# Reading an antibody interface on a Sel1 repeat protein

The binder covers a mostly helical surface, where greasy side chains form a shallow patch edged by polar and positively charged ones. The target is a Sel1 repeat-containing protein from Brucellaceae, and the sequence shown may be only one domain of it. The binder is an antibody Fv, made of a heavy chain (VH) and a light chain (VL). Every structure and binding outcome below is computed; none has been measured.

Target sequence: MVQSQSLLQRDKPATQDRILLELGLKYAIGRDCEIDVVEAHKWLNIAAIRGNQKAARMRNQVAATMSKSELAAALRGARDWMNAH

Starting binder: VH: EVQLVESGPALVKPTQTLTLTCSFSGFSLSTSGVGVSWIRQPPGKALEWLALISYYHGEDYITYSSSLKTRLTISKDTSKSQVVLTMTNMDPVDTATYYCARLPPPVRPFQYFFDLWGRGTLVTVSS VL: QPVLTQPPSASGTPGQRVTISCSGSSSNIGYQSVSWYQQVPGTAPKLLIYGNSDRPSGVPDRFSGSKSATSASLAISGLQSEDEADYYCAALDVDTDDALVFGGGTKLTVL

Predicted starting complex, target first:
């Protein structure tokens, strides 16, 4: 029962954590958008808080390019998003 | 003028702890994003990254090679412009030239490279 | 298997163009930038290319870098005898704890 429910759900698109990581990556390298380190950090940080260690390492690499005000904005954005979802 | 110079013992016995010092000038580890890395090269073999210490947002960030993590400690002394690598339980396979190198402040994410290298110091591990 | 794969050797004659490949994966070259290092025998490595294709000051424009998908290439045009050296590619790999991963190196011989 549990395995069959898990297998059925695994036939769906990527998990939310992978989607968040890929969204953060999109903004970090400017794939089909301008580079936005605030959005990149926000989405990678949400994925990292949910336990994605790959996202945590990528988030730290993005943070190295950010100003203090950009980092503060990204942290606020992640908090606000997680509180609403 | 930016320079890095490695120093430490040329000969270490097996099981001893190696301590290497990278003395640098012309830049500061208090500059956001700047780092110093250690890389080694056994004779006739490829470059192998060991460790990185960098600084941003008021904190130090340290990473180690996963295969050597339990044997390595990297630290800095900003007032002396030095970075120190300690490697425990040395073995003859650790015989290599050890380099320190600068990581400049990244301008874009995921653009890590070493723009300046020390001349290296050969460490031989032998009885 | 090394994370970044380079041919162990390459060769050319003076004046020719030589390319050196660096094969990676989606966890490294696929989105990380590539850097290249030249190591003349008996000396420390020297940065040759960063950001996939940028040259630092003092590197001649006959050295060029490129990237496609998960692979990178270093090209040397107008080959000279002093280009005889070992060449290493490097990139971050997000699937490992390593901050930077080096290729195995390519020994270039000028004939």
């Amino acid at each position: 029962m549990v395995q069959s429910q898990s297998l059925l759900q695994r036939d769906k698109p990527a998990t939310q954590d992978r989607i968040l990581l890929e969204l953060g990556l999109k903004y970090a390298i400017g794939r089909d958008c301008e580079i936005d380190v605030v959005e990149a950090h926000k989405w990678l940080n949400i994925a990292a808080i949910r336990g994605n260690q790959k996202a945590a390492r990528m988030r730290n690499q993005v943070a190295a390019t950010m100003s203090k005000s950009e980092l503060a904005a990204a942290l606020r954005g992640a908090r606000d998003w997680m509180n609403a979802h | 003028e930016v320079q890095l110079v490695e120093s430490g013992p040329a000969l270490v016995k097996p099981t001893q702890t190696l301590t290497l010092t990278c003395s640098f000038s012309g830049f500061s580890l208090s500059t956001s994003g700047v780092g110093v890395s250690w890389i080694r090269q056994p004779p006739g073999k490829a470059l192998e990254w060991l460790a990185l210490i960098s600084y941003y947002h008021g904190e130090d960030y340290i990473t180690y090679s996963s295969s050597l993590k339990t044997r390595l400690t990297i630290s800095k002394d900003t007032s002396k412009s030095q970075v120190v690598l300690t490697m425990t339980n040395m073995d003859p396979v650790d015989t290599a030239t050890y380099y320190c190198a600068r990581l400049p402040p990244p301008v874009r994410p995921f653009q890590y490279f070493f723009d300046l290298w020390g001349r290296g110091t050969l460490v031989t591990v032998s009885s | 298997q090394p994370v970044l794969t380079q041919p162990p050797s390459a060769s050319g004659t003076p004046g020719q163009r030589v390319t050196i490949s660096c094969s990676g994966s989606s966890s490294n070259i696929g989105y990380q930038s590539v850097s290249w290092y030249q190591q003349v025998p008996g000396t420390a490595p020297k940065l040759l290319i960063y950001g996939n294709s940028d040259r630092p000051s003092g590197v001649p424009d006959r050295f060029s870098g490129s990237k496609s998908a998960t692979s990178a290439s270093l090209a040397i045009s107008g080959l000279q005898s002093e280009d005889e050296a070992d060449y290493y590619c490097a990139a971050l790999d997000v699937d490992t704890d390593d901050a930077l991963v080096f290729g195995g190196g390519t020994k270039l011989t000028v004939l």

Numbering runs sequentially along each chain, not by an antibody scheme.

On the target, L25, A28, I29, M58 and V62 supply much of the greasy surface. Q61 lies among them, K54 and R57 add positive charge, and A63, A64 and T65 lead into a loop containing M66 and S67. In the starting model, VH F110 in CDR-H3 sits on the greasy patch, flanked by VH P106, P109 and Y112. VH Y56 and H57 in CDR-H2 cover the stretch from N60 to S67. The VL meets L25 and M58 through Y31 in CDR-L1, and the K54 and R57 side through CDR-L3.

Each design below changes the template, meaning the best design so far. A replacement joins the template only if the prediction improves.

## 1. VH F110->Y / VL V94->W

What happens when the CDR-H3 phenylalanine gains a hydroxyl and the CDR-L3 valine becomes a large aromatic?

Result: The pair is expected to reduce affinity greatly, so the template stays as it is. In the template, VH F110 packs against target L25, A28, I29, M58 and Q61, while VL V94 touches K54 and makes a backbone hydrogen bond to R57. With both replacements, the model finds no dependable placement for either new side chain. Tyrosine's added polarity may suit the greasy patch poorly, but the two changes cannot be separated here.

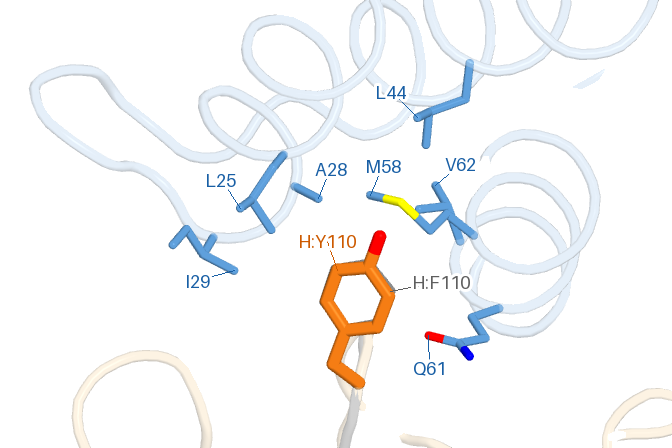
VH F110->Y near target L25, A28, I29, L44, M58, Q61 and V62, with the old side chain gray, the new one orange and the target's residues blue. Throughout, dashed lines are the polar contacts of just the one model drawn; the text follows the consensus of the predictions, so the two can differ.

## 2. VL Y31->I

Does the CDR-L1 position need an aromatic ring, or will a branched aliphatic side chain do?

Result: This replacement is predicted to be neutral, and the template keeps Y31. The tyrosine packs against target L25 and M58; the isoleucine holds L25 but gives up M58. Both side chains can offer a hydrophobic surface to L25, which may be why the loss costs little.

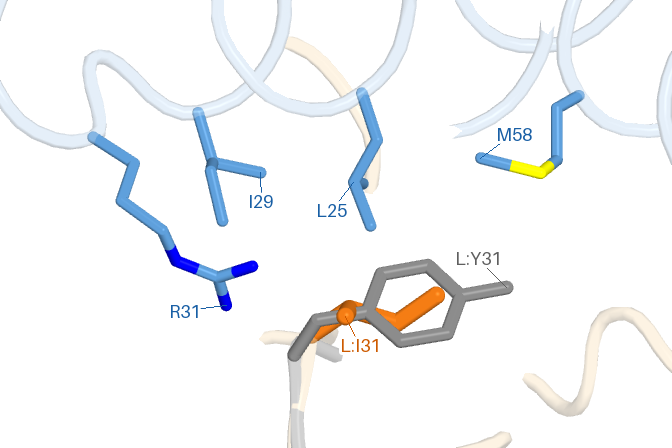
VL Y31->I near target L25, I29, R31 and M58.

## 3. VL L92->V

What does trimming a hydrophobic side chain in CDR-L3 do beside target Q61?

Result: The valine design comes out ahead in the prediction, and L92->V joins the template. The contacts do not explain why. Leucine packs against Q61, whereas valine only grazes it, and the nearby salt bridge between VL D95 and target K54 disappears from the model. On contacts alone, this would look like a loss.

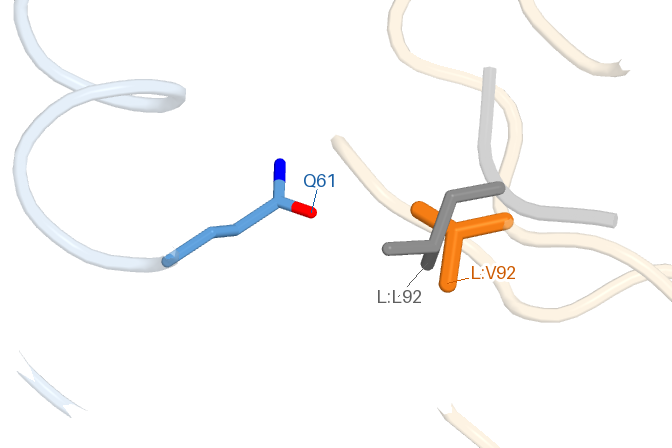
VL L92->V near target Q61.

## 4. VH F110->I

Can the centre of CDR-H3 stay hydrophobic but give up its ring?

Result: Predicted binding is much weaker, and F110 stays in the template. The isoleucine still meets target A28, M58, Q61 and V62 but loses L25 and I29. The whole pose also shifts: VH Y56 and H57 lose their hydrogen bonds to the backbone of N60 and M66, while VH P106 and R108 pick up packing on Q61 and V37. Isoleucine is greasy but not aromatic, so it probably cannot cover this patch as broadly as phenylalanine.

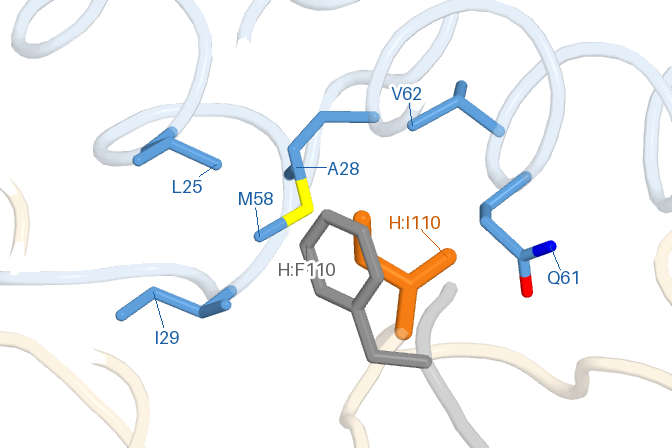
VH F110->I near target L25, A28, I29, M58, Q61 and V62.

## 5. VH G33->I / VH H57->W

What if CDR-H1 gains a side chain beside target A64 while the CDR-H2 histidine becomes tryptophan?

Result: The double replacement strongly underperforms in silico, and the template keeps G33 and H57. Position 33 touches A64 only lightly before and after. At position 57, the histidine bonds to the backbone of A63 and M66 and packs against A63 and L71; the tryptophan keeps only the M66 bond and moves its packing to S67 and K68. In CDR-H3, P109 loses A28 and V37, and F110 loses V62. The added bulk may disturb the fit, though the pair does not show which change matters more.

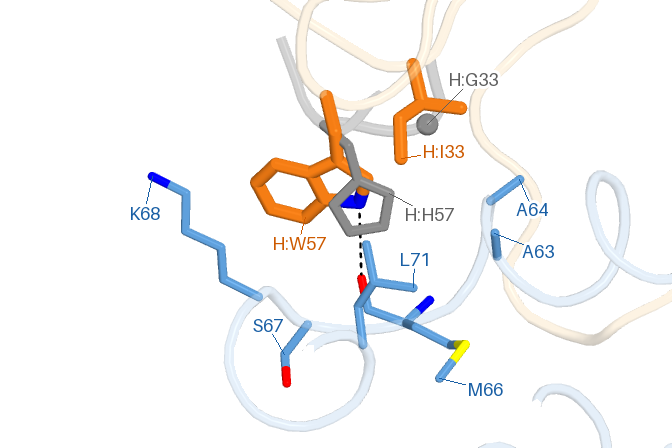
VH G33->I and H57->W near target A63, A64, M66, S67, K68 and L71.

## 6. VH Y56->R

Could a long, positively charged side chain replace the CDR-H2 tyrosine?

Result: The arginine comes out behind in the prediction, and Y56 remains. Tyrosine bonds to the backbone of target N60 and packs against A63 and A64; arginine retains only A64. Elsewhere, VL D95 regains its salt bridge with K54, but VL Q32 loses its hydrogen bond to Q61 and VL Y31 loses M58. A charged side chain is probably a poorer partner than a tyrosine ring for two small, nonpolar alanines.

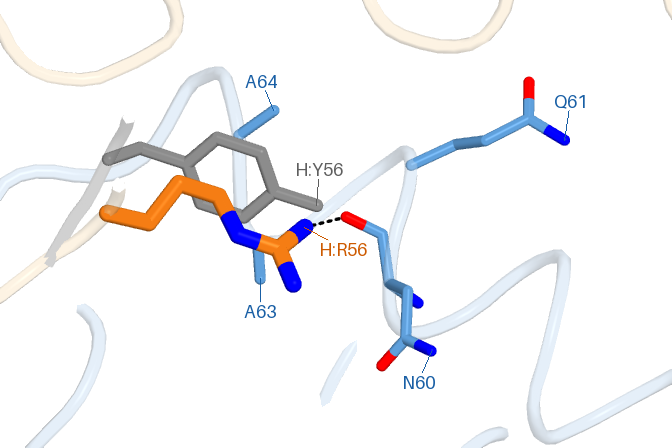
VH Y56->R near target N60, Q61, A63 and A64.

## 7. VH P106->G

How much depends on the proline side chain near the start of the CDR-H3 contact?

Result: Glycine is predicted to be strongly deleterious, so the template holds on to P106. The proline packs against target A64 and T65. After the replacement, the model offers no reliable position for this residue against the target. Glycine has no side chain with which to cover A64 and T65, which probably contributes to the loss.

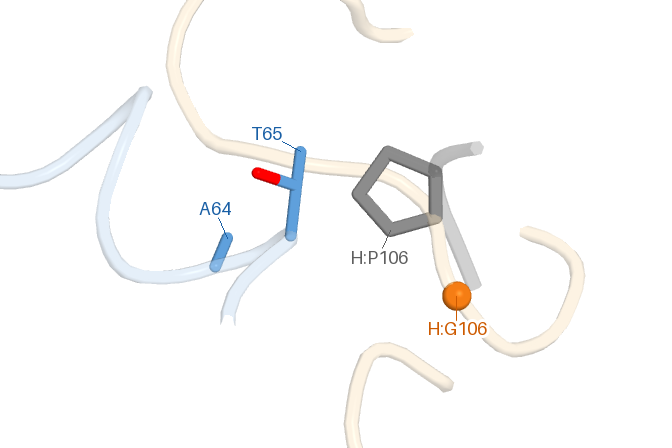
VH P106->G, with the variant laid onto the earlier design's pose, near target A64 and T65.

## 8. VH P106->L

If the same position carries a larger hydrophobic side chain instead, is the contact preserved?

Result: This design is also expected to bind far more weakly than the template, which keeps its proline. Leucine reaches target T65 but not A64. Around it, VH P109 loses A28 and VL D98 loses its salt bridge with R57, while VL D95 gains one with K54. Hydrophobic character alone does not seem to be enough here; leucine's different size and shape may be part of the problem.

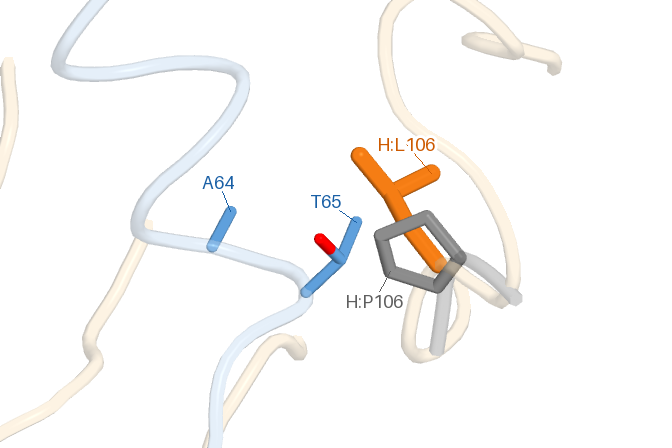
VH P106->L near target A64 and T65.

## 9. VL D98->N

What changes when a CDR-L3 aspartate facing target R57 loses its charge?

Result: Predicted binding is stronger, and D98->N is carried forward alongside L92->V. The aspartate packs against R57 and forms a salt bridge with it. The asparagine still packs there, replaces the salt bridge with a hydrogen bond to the R57 backbone, and adds contact with Q61. VL V94 and D97 also come to pack against R57. A neutral amide can still make polar contacts, which may let it serve both neighbours.

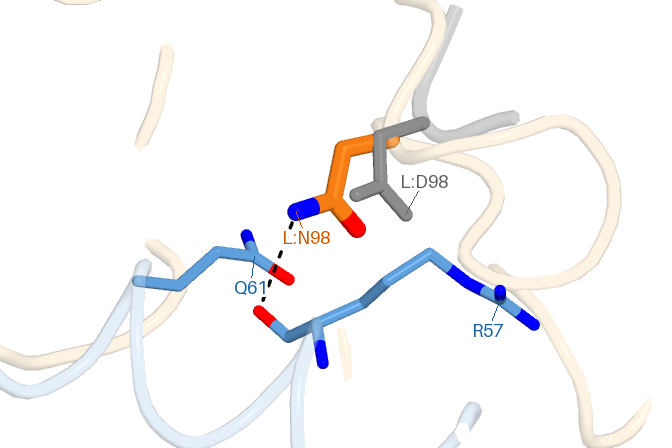
VL D98->N near target R57 and Q61.

## 10. VH Y56->G

What remains at this CDR-H2 position if the side chain is removed altogether?

Result: The glycine design underperforms in silico, and Y56 stays. The tyrosine's hydrogen bond to the N60 backbone and its packing against target A63 and A64 all go, leaving no steady contact. The neighbouring VH H57 also loses A63. With no side chain, glycine probably leaves this part of the target uncovered.

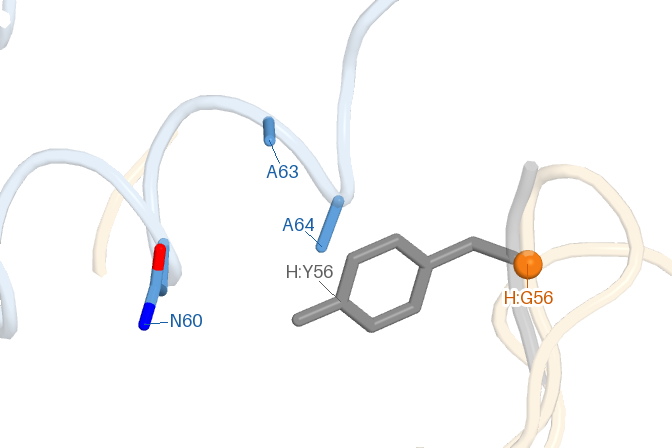
VH Y56->G near target N60, A63 and A64.

## 11. VL V92->Y

Would a large aromatic at position 92 make better use of target Q61?

Result: The swap is predicted to make no real difference, so V92 stays. Tyrosine packs against Q61, which valine only skims, and VL D95 gains a backbone hydrogen bond to R57. In exchange, VL N98 loses both its bond to the R57 backbone and its packing on Q61. The gains and losses may roughly cancel.

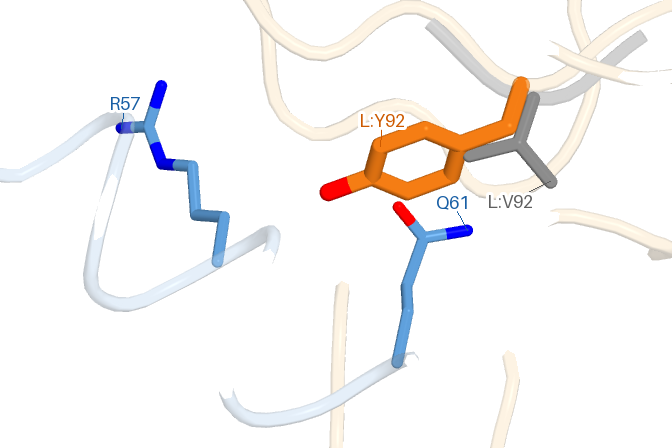
VL V92->Y near target R57 and Q61.

## 12. VL V94->Y / VL N98->Q

Can two longer side chains in CDR-L3 extend the contact along the K54 and R57 side?

Result: Together they are expected to reduce affinity severely, and the template keeps V94 and N98. Y94 packs against target K54, R57 and M58 and bonds to Q61, but the backbone hydrogen bond from position 94 to R57 is gone. Q98 finds no steady partner, unlike N98, which bonds to the R57 backbone and packs against R57 and Q61. Glutamine's extra length may not suit this spot, although the pair leaves the blame unassigned.

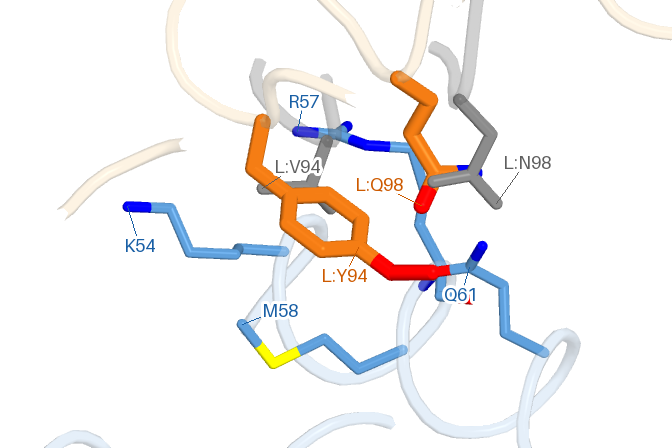
VL V94->Y and N98->Q near target K54, R57, M58 and Q61.

## 13. VL D95->L

Does an acidic side chain matter where it has only light contact with target K54 and R57?

Result: Leucine comes out behind in the prediction, and D95 is kept. The aspartate lightly touches both basic residues; the leucine lightly touches only R57. VH Y112 also loses Q61, and VL D97 loses R57. The likeliest reason is charge: leucine cannot offer the negative partner that suits two positive side chains.

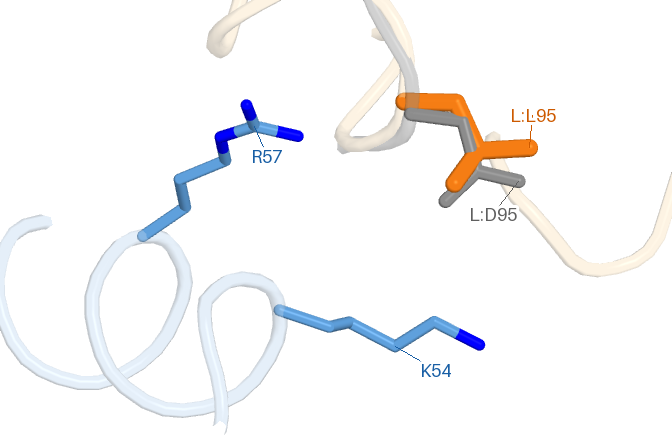
VL D95->L near target K54 and R57.

## 14. VH Y112->I

Is the CDR-H3 tyrosine replaceable by an aliphatic side chain beside target Q61?

Result: Predicted binding falls sharply, and the template retains Y112. Tyrosine packs against Q61, while isoleucine makes only slight contact. The effect reaches the VL, where V94 loses its packing on R57 and N98 loses both its R57 backbone bond and Q61. Isoleucine lacks an aromatic ring, so it may offer Q61 too little surface.

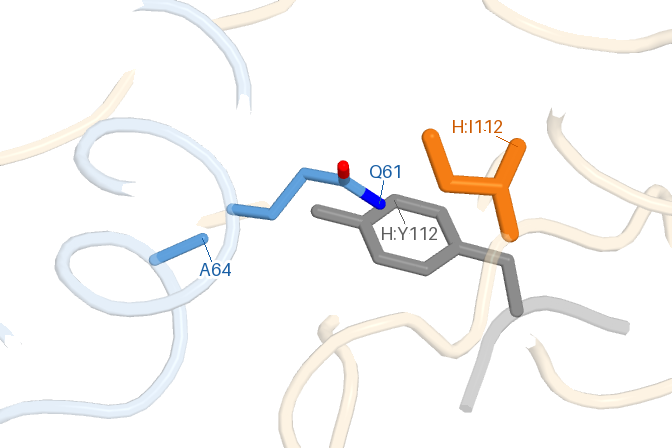
VH Y112->I near target Q61 and A64.

## 15. VH R108->N / VL S26->V

What follows from swapping a charged CDR-H3 side chain for a shorter, neutral one, along with a serine-to-valine change in CDR-L1?

Result: The pair is expected to enhance affinity, and both replacements enter the template. R108 packs against target I35, whereas N108 packs against I29. Position 26 has no steady target contact in either form. CDR-H2 also resettles: Y56 trades its N60 bond and A63 packing for T65, H57 moves a hydrogen bond from the A63 backbone to that of T65, and Y61 reaches A64. Removing a charge near greasy I29 may help, but the benefit cannot be credited to either replacement alone.

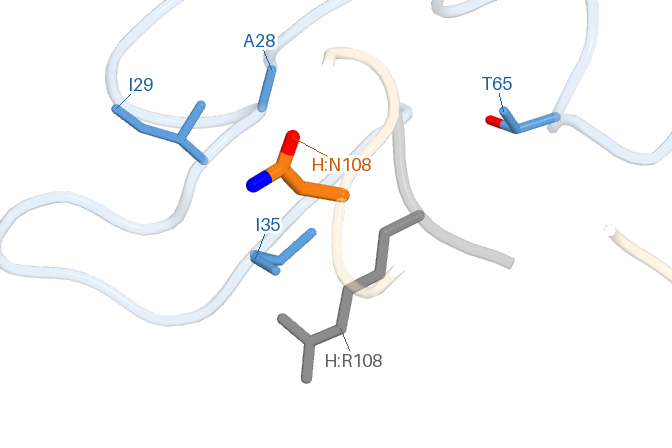
VH R108->N near target A28, I29, I35 and T65.

## 16. VH Y61->H

Does a smaller, more polar ring improve the CDR-H2 contact with target A64?

Result: The histidine design is predicted to perform about as well as the template, which keeps Y61. Both side chains pack against A64, and histidine adds a hydrogen bond to its backbone. That extra bond brings no predicted gain, perhaps because the smaller ring gives something back in packing.

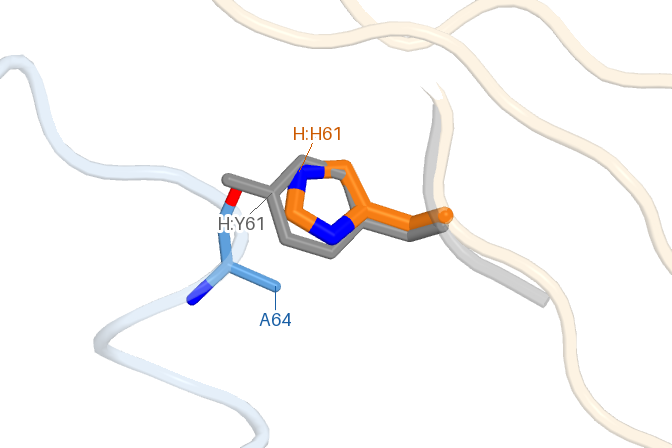
VH Y61->H near target A64.

## 17. VL Y31->H

Can the CDR-L1 ring gain a polar partner without losing its greasy ones?

Result: Predicted binding is weaker, and Y31 stays. Tyrosine packs against target L21, L25 and M58. Histidine keeps L25 and M58 and gains a hydrogen bond to E22, but loses L21. Its smaller, more polar ring is probably less at home among these hydrophobic residues.

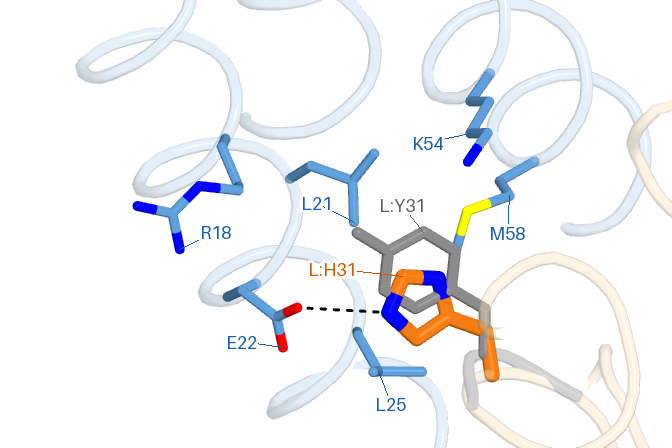
VL Y31->H near target R18, L21, E22, L25, K54 and M58.

## The best design

The best design overall is the template left by design 15. It carries VH R108->N and VL S26->V, L92->V and D98->N, and its predicted binding is far stronger than that of the starting binder.

Final binder: VH: EVQLVESGPALVKPTQTLTLTCSFSGFSLSTSGVGVSWIRQPPGKALEWLALISYYHGEDYITYSSSLKTRLTISKDTSKSQVVLTMTNMDPVDTATYYCARLPPPVNPFQYFFDLWGRGTLVTVSS VL: QPVLTQPPSASGTPGQRVTISCSGSVSNIGYQSVSWYQQVPGTAPKLLIYGNSDRPSGVPDRFSGSKSATSASLAISGLQSEDEADYYCAAVDVDTDNALVFGGGTKLTVL

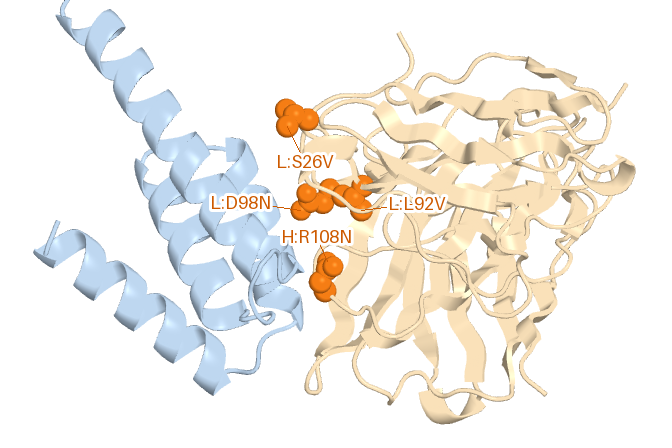
The whole final complex, with the target pale blue, the binder pale orange, and the side chains that differ from the start shown as orange spheres.

## What this target wants from a binder

The predictions favor a broad aromatic side chain at the centre of CDR-H3. VH F110 covers target L25, A28, M58, Q61 and V62, and isoleucine there is strongly unfavorable. Tyrosine also fails, though only in a pair. Beside it, proline at VH 106 outperforms both glycine and leucine, and tyrosine at VH 112 is much preferred to isoleucine.

In CDR-H2, VH 56 favors tyrosine over arginine or glycine beside A64 and T65. Histidine at VH 57 bonds to the T65 backbone; tryptophan is discouraged only as part of a pair. VH 61 tolerates tyrosine or histidine.

On the VL, position 31 wants a hydrophobic surface: tyrosine and isoleucine rank alike, while histidine falls behind. The basic edge formed by K54 and R57 favors an acidic residue at VL 95, but more charge is not always better, since asparagine beats aspartate at VL 98. Valine at VL 92 improves on leucine and matches tyrosine, for reasons the contacts leave open. Large aromatics at VL 94 appear only in failing pairs, so caution there is sensible but unproven. The same doubt covers the favorable pairing of VH N108 with VL V26.

Overall, the predictions favor keeping the aromatic and proline framework of CDR-H3, matching the basic edge with selective polar contacts, and avoiding replacements that strip away side chains or put charge against the small, greasy residues.